# Side-chain replacements in a minibinder against a GAF domain protein

Target, a GAF domain-containing protein from Acetobacteraceae: MMATDFAPNFNKRPDPSSALCSLAAITAHELSPVSVLKSLEDGLATTFGYILLTVLVYDAEMRTLRRIFSTRPDINPVGGTKPVTESDWMKRVLGRGIPYIGYSREDLESVFFDHEVLWSIGCESVLNMPIVDAGKVLGSINMLHGPGWYSPEDIPTARVFAQLMVPLLLRS

Starting binder, 63 residues: MDKKEFIKLKREFILENGSIYFKNISKFYKNIYEYFKEFSKDEKENYYYYKKFKKYLDKKPSV

Predicted structure:
Amino acid sequence: MMATDFAPNFNKRPDPSSALCSLAAITAHELSPVSVLKSLEDGLATTFGYILLTVLVYDAEMRTLRRIFSTRPDINPVGGTKPVTESDWMKRVLGRGIPYIGYSREDLESVFFDHEVLWSIGCESVLNMPIVDAGKVLGSINMLHGPGWYSPEDIPTARVFAQLMVPLLLRS
Amino acid sequence: MDKKEFIKLKREFILENGSIYFKNISKFYKNIYEYFKEFSKDEKENYYYYKKFKKYLDKKPSV
Repeated sequence: MMATDFAPNFNKRPDPSSALCSLAAITAHELSPVSVLKSLEDGLATTFGYILLTVLVYDAEMRTLRRIFSTRPDINPVGGTKPVTESDWMKRVLGRGIPYIGYSREDLESVFFDHEVLWSIGCESVLNMPIVDAGKVLGSINMLHGPGWYSPEDIPTARVFAQLMVPLLLRS
Repeated sequence: MDKKEFIKLKREFILENGSIYFKNISKFYKNIYEYFKEFSKDEKENYYYYKKFKKYLDKKPSV
């Protein structure tokens, strides 16, 4: 037995199989974005947990981002577009399709212009998982939680959730 | 305006208006312009800080 001074492993995740199967079934039979996004919302909540979940669609031709889903529409509303620019985050996540993990308040500050809003609801870490179809980035799933909540070990499972979103984003 | 004052103004603006960014980006940038237009009597200085804030926002995403 290890000493009681060691914290539990908060990054241990439940088995995602049921959540993944449910989302896959929804995407196979439902064309409604609402049903697909609700299933994603539920699956990510049970698998990873988050304080805030958003989904962005990336239009590579117009070089724009649009938020199509938010669990906090009062602070992160859906709709509208933002031009994509030359930030390191945009090159990494949207250009190269490489996930980003921020671990701290300071990481959020370095990346997001609205980090103070994110901090105000308790967000101090992030996983930005690009949604990729054959090398082309279609958008991203963005989960935020308290400090140090996400780790590289989350990426393989988060990537499976992102792949299941490809059919919806192709029809958007 | 000094660096500390500019940082404070950016923080206050984002806390008040950040939620409308994706909803209506044209209105968001108009609100920035109006916010800095009245900052001081020096219109060139006001426009300089408006442009500086706009560049900051253009370089950073939101979730």

The site includes the target's Trp89 and Met90, the stretch from Glu109 to Val117, loop residues from Asp74 to Ser87, and strand residues such as Thr54 and Arg67. The binder meets it mainly through helix 1, the following loop, the end of helix 3 and the C-terminal tail. All structures and outcomes here come from prediction, and real binding may differ.

## Glycine in place of Lys59

Predicted affinity falls with glycine in place of the binder's Lys59. The lysine, late in helix 3, only grazes the target's Thr85 and Ser87. The variant cannot be placed reliably, and glycine may loosen the helix leading into the tail.

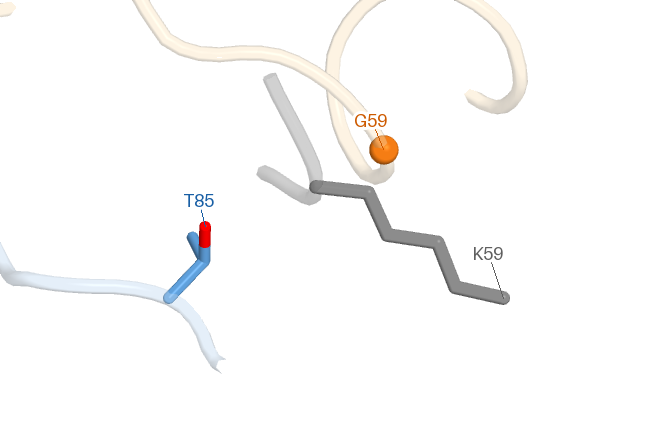
Lys59 to glycine beside target Thr85, with the old side chain gray, the new residue orange and the target blue. The close-ups each come from a single predicted structure, whose polar contacts are dashed; some don't hold up in repeat predictions, and the text doesn't count them.

## Phenylalanine in place of Ile25

Phenylalanine in place of Ile25, in the binder's helix 2, is predicted to impair binding. Isoleucine rests against the target's Pro83. The variant's position is uncertain, so crowding by the larger ring is only a possible explanation.

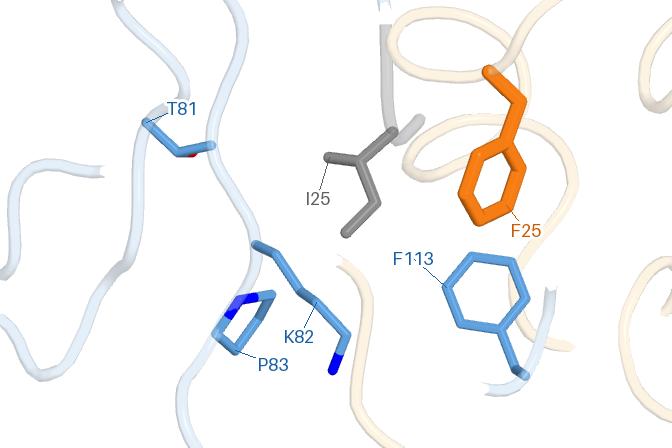
Ile25 to phenylalanine, overlaid on the earlier pose, with target Thr81, Lys82, Pro83 and Phe113.

## Tyrosine in place of Leu57

With tyrosine in place of Leu57, the design is expected to be a weaker binder. This helix 3 leucine lies against the target's Phe113. No dependable pose emerges for tyrosine, whose long, polar-tipped ring may fit poorly here.

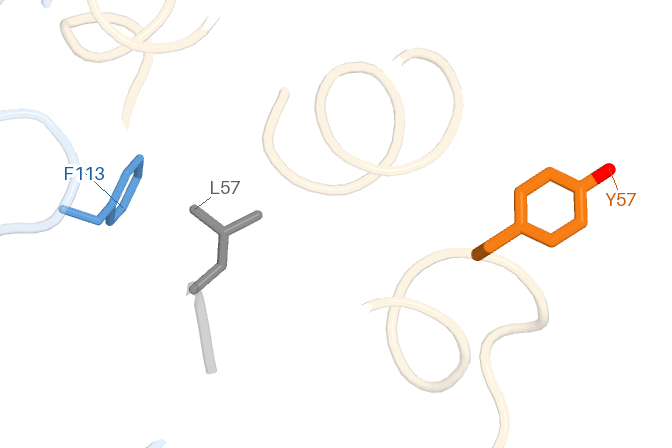
Leu57 to tyrosine, overlaid on the earlier pose, beside target Phe113.

## Isoleucine in place of Pro61

Predicted affinity rises with isoleucine in place of the tail's Pro61. Both residues contact the target's hydrophobic Trp89, Met90, Val111 and Phe112, and both form a backbone hydrogen bond with Phe113. Isoleucine adds another with Val111, plausibly through the amide hydrogen that proline lacks.

The binder's Lys60 trades a hydrogen bond to target Lys82 for one to the Ser110 backbone, while its Val63 leaves target Leu144 and gains Leu56 and Trp89. This design becomes the running best.

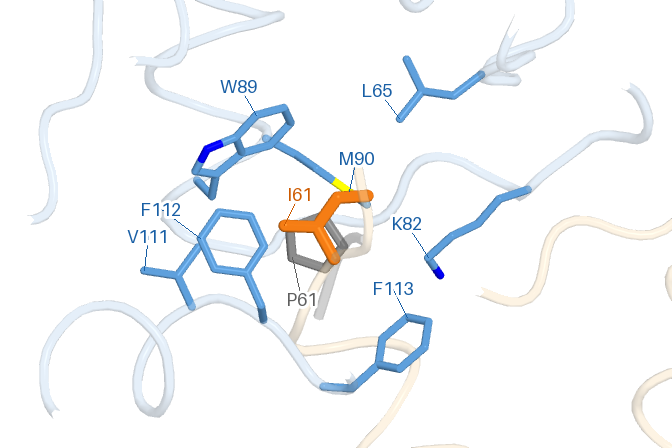
Pro61 to isoleucine among target Trp89, Met90, Val111, Phe112 and Phe113.

## Tryptophan in place of Lys60

Tryptophan in place of the tail's Lys60 sharply reduces predicted binding. Lysine lies along the target's Val111, Phe112 and Phe113 and hydrogen-bonds to the backbone of Glu109 and Ser110. The variant has no trustworthy pose, but a rigid indole probably cannot match that flexible reach and charged tip.

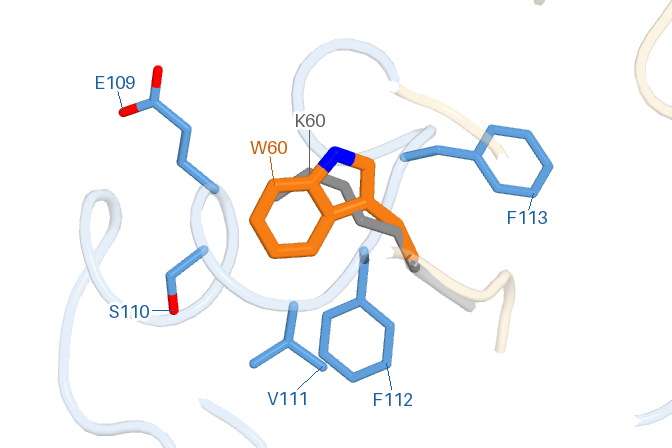
Lys60 to tryptophan beside target Glu109 through Phe113.

## Glycine in place of Leu15

Predicted binding is reduced by glycine in place of Leu15, in helix 1. Leucine leans on the target's Glu116, whereas glycine keeps no lasting contact and may also weaken the helix. The binder's Tyr56 loses target Phe113, and its Val63 shifts from Leu56 and Trp89 back to Leu144.

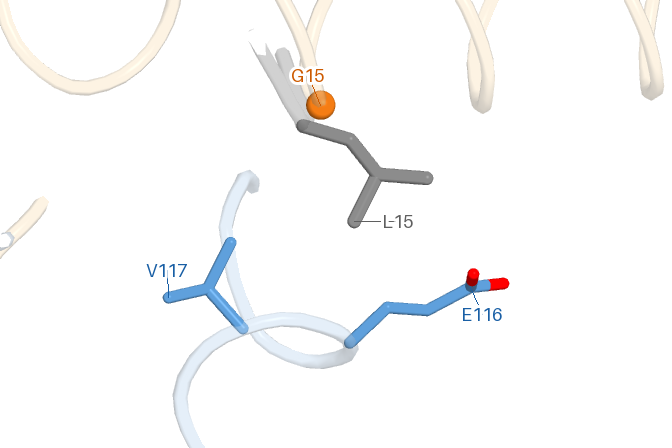
Leu15 to glycine near target Glu116 and Val117.

## Histidine in place of Asp58

Histidine in place of Asp58, in helix 3, leaves predicted binding essentially unchanged. Aspartate touches the target's Thr85 and hydrogen-bonds to it through the binder's backbone. Histidine touches Thr85 and Glu86 and forms a backbone bond with Glu86, while the binder's Lys60 takes up a bond to Thr85. The exchange appears even, and Asp58 stays.

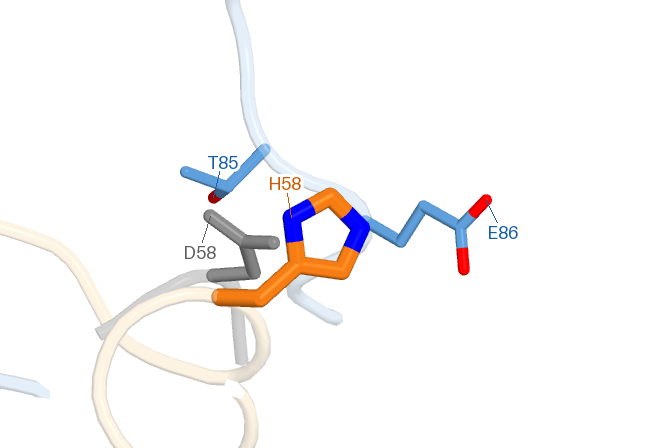
Asp58 to histidine beside target Thr85 and Glu86.

## Leucine in place of Val63

Predicted affinity holds about level with leucine in place of the C-terminal Val63. Both hydrogen-bond through their backbone to the target's Thr54 and Arg67 and contact Trp89, Phe112 and Asn142, though leucine loses Leu56. Either aliphatic side chain seems adequate, and valine is kept.

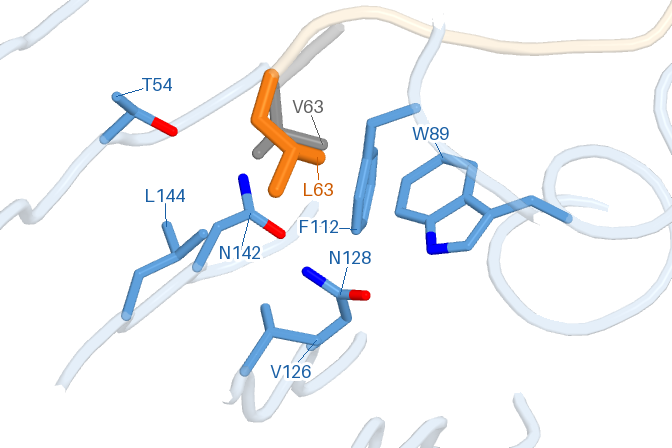
Val63 to leucine among target Thr54, Trp89, Phe112, Asn142 and Leu144.

## Serine in place of Gly18

With serine in place of Gly18, in helix 1, the design is expected to be a much stronger binder. Glycine has no persistent target contact, and serine only brushes Phe113, Asp114 and Val117. The binder's Phe22 gains target Arg66 and its Ile25 gains Lys82, while its Ser62 loses a hydrogen bond to Arg67.

These modest changes hardly explain so large an effect, though serine may steady the local backbone. The running best now carries Ser18 and Ile61.

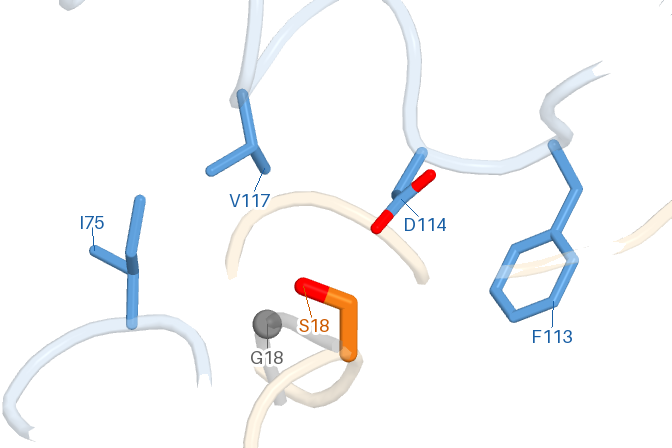
Gly18 to serine near target Ile75, Phe113, Asp114 and Val117.

## Alanine in place of Lys23

Alanine in place of Lys23, in the loop after helix 1, is predicted to impair binding. Lysine rests on the target's Pro77, while alanine only skims Pro77, Gly79 and Gly80. A methyl group is probably too short to cover the proline ring.

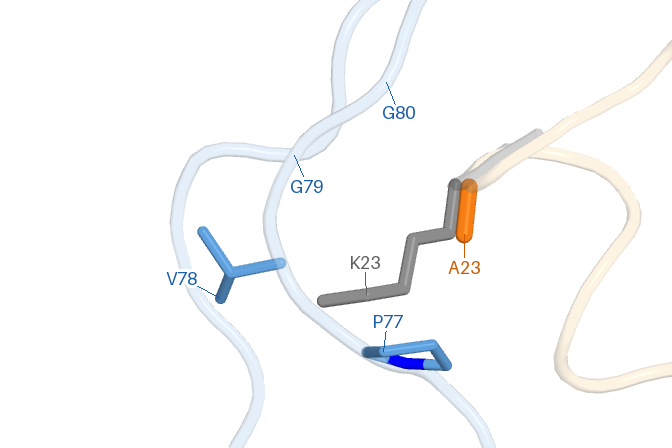
Lys23 to alanine beside target Pro77, Val78, Gly79 and Gly80.

## Valine in place of Leu57

Predicted binding is about the same with valine in place of Leu57. Valine keeps the contact with the target's Phe113. The binder's Leu15 gains target Val117, and its Lys60 loses the bond to Ser110. Taken with the tyrosine step, this suggests that a modest aliphatic group suits the position. Leucine stays.

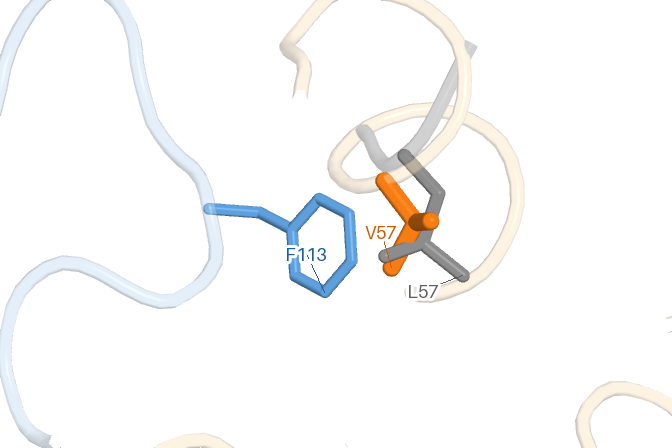
Leu57 to valine beside target Phe113.

## Aspartate in place of Glu34

Aspartate in place of Glu34, in helix 2, makes little difference to predicted affinity. The charge is preserved, and neither residue holds a contact with the target. The binder's Lys60 again loses its bond to target Ser110, which suggests that bond is dispensable. Glu34 is retained.

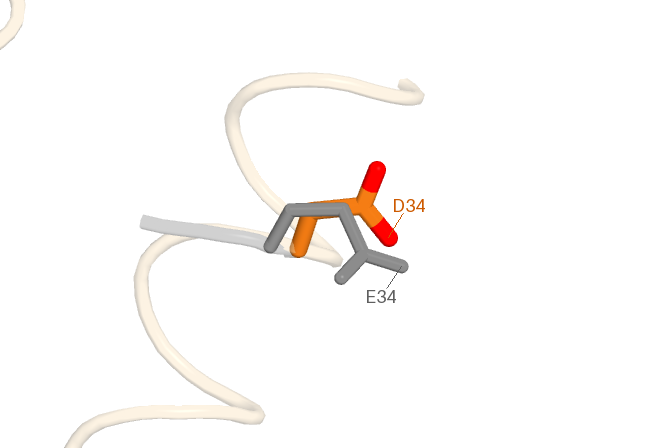
Glu34 to aspartate, with no target residue close enough to draw.

## Threonine in place of Ile61

Predicted affinity falls steeply with threonine in place of Ile61. Threonine keeps both backbone hydrogen bonds and still meets the target's Trp89 and Phe112, but loses nonpolar contact with Met90 and Val111. The binder's Phe22, Lys23 and Ser62 also lose their links to target Arg66, Pro77 and Asp114, respectively. Backbone pairing alone seems insufficient, with a small polar side chain filling this hydrophobic patch poorly.

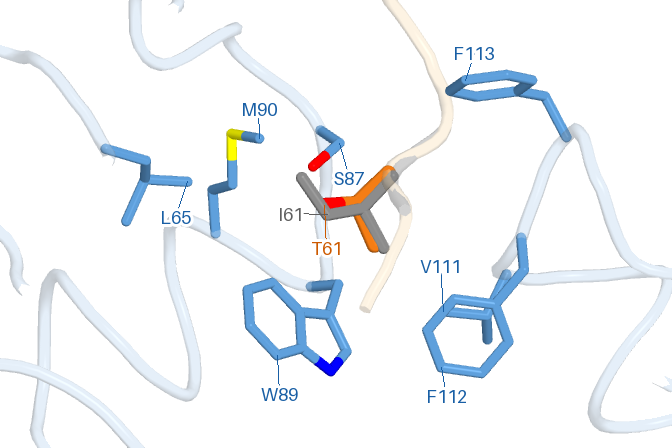
Ile61 to threonine among target Trp89, Met90, Val111, Phe112 and Phe113.

## Phenylalanine in place of Ser62

Phenylalanine in place of the tail's Ser62 is predicted to impair binding severely. Serine touches the target's Phe113 and hydrogen-bonds to Asp114. The ring keeps Phe113, loses that bond and reaches Leu56, Leu65 and Lys82. The binder's Phe22 gives up both target leucines and moves toward Pro77 and Phe113, and its Ser19 leaves Ile75. The two rings appear to compete for space.

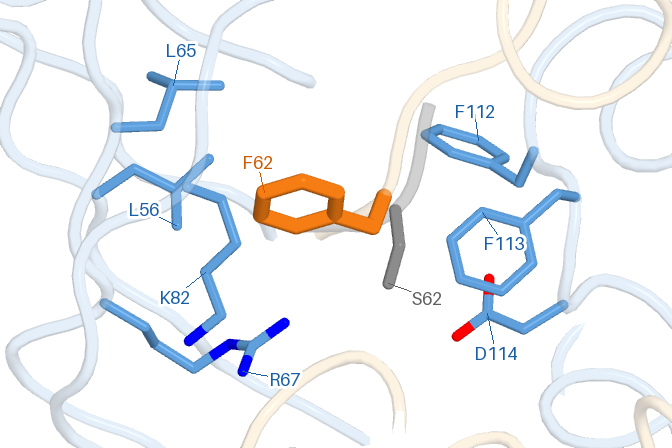
Ser62 to phenylalanine near target Leu56, Leu65, Lys82, Phe113 and Asp114.

## Leucine in place of Ser19

Leucine in place of Ser19, in helix 1, gives what is expected to be a much weaker binder. Both residues contact the target's Ile75, but the binder's Lys23 now loses target Pro77 and its Asp58 no longer rests against Thr85. The added bulk may shift how the binder sits.

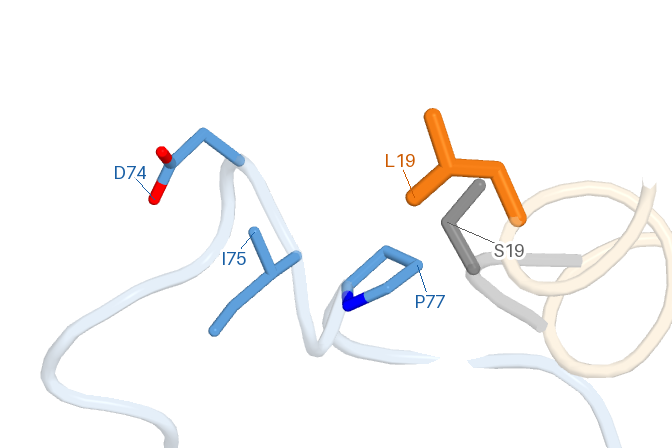
Ser19 to leucine beside target Asp74, Ile75 and Pro77.

## Valine in place of Ser62

Predicted binding is greatly reduced with valine in place of Ser62. Valine touches the target's Phe113 and Asp114 but has no hydroxyl to offer the aspartate, and the binder's Lys60 loses its bond to target Ser110. Valine and phenylalanine both forfeit the Asp114 hydrogen bond, which points to a need for a small polar residue.

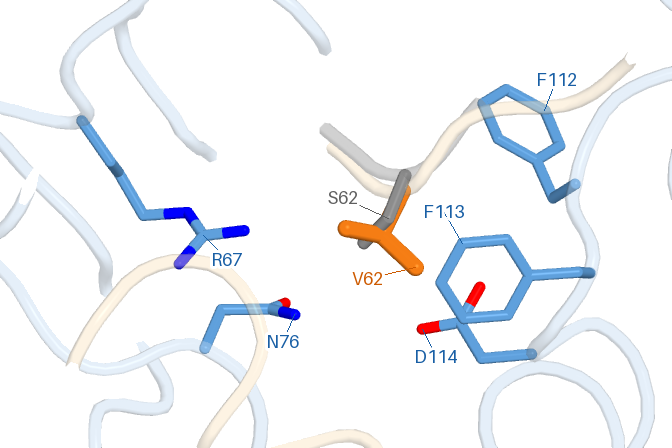
Ser62 to valine near target Arg67, Phe113 and Asp114.

## Methionine in place of Ser19

With methionine in place of Ser19, predicted affinity drops markedly. Methionine extends the contact from the target's Ile75 to Asp74 and Pro77, and the binder's Ser62 regains its hydrogen bond to target Arg67. These gains do not explain the outcome. As with leucine, a larger nonpolar side chain seems unsuited to this position.

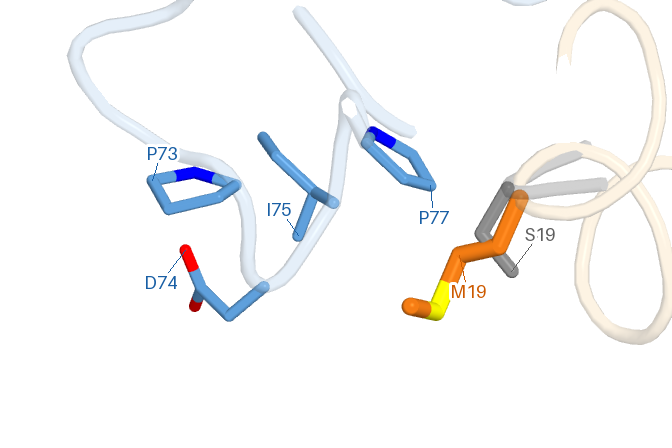
Ser19 to methionine beside target Pro73, Asp74, Ile75 and Pro77.

## The best design and what the target wants

The best design carries serine in place of Gly18 and isoleucine in place of Pro61. Its interface is modelled with confidence, and its predicted binding is far stronger than that of the starting design.

Final binder: MDKKEFIKLKREFILENSSIYFKNISKFYKNIYEYFKEFSKDEKENYYYYKKFKKYLDKKISV

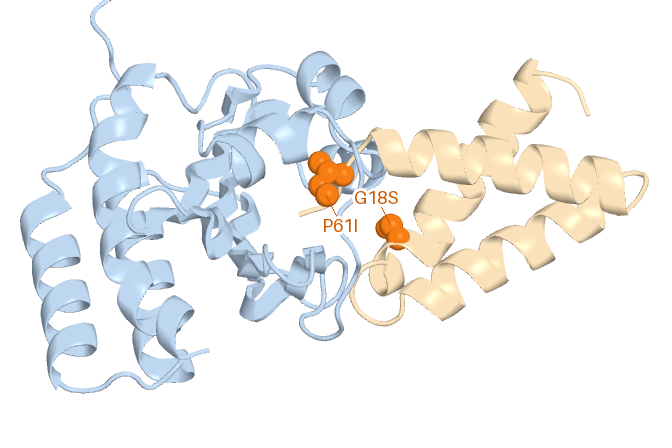
The final complex, with the target pale blue, the binder pale orange and the side chains of Ser18 and Ile61 as orange spheres.

The predictions favor a binder anchored by its tail. Position 60 suits lysine, reaching the target's Glu109 backbone. Position 61 suits a hydrophobic residue such as isoleucine that covers target Trp89, Met90, Val111 and Phe112 and pairs with the target backbone. Position 62 suits serine, bonding to target Asp114, and position 63 accepts valine or leucine.

Elsewhere on the binder, they favor serine at 18 and 19, leucine at 15, lysine at 23 and 59, isoleucine at 25, and leucine or valine at 57 against target Phe113. Positions 34 and 58 tolerate the replacements tried. The binder's Phe22 against the target's strands and the salt bridge from its Arg11 to target Glu116 persist, though neither is tested.

The predictions argue against aromatic rings at binder positions 25, 57, 60 and 62, larger nonpolar groups at 19 and 62, threonine at 61, and trimming 15 or 59 to glycine or 23 to alanine.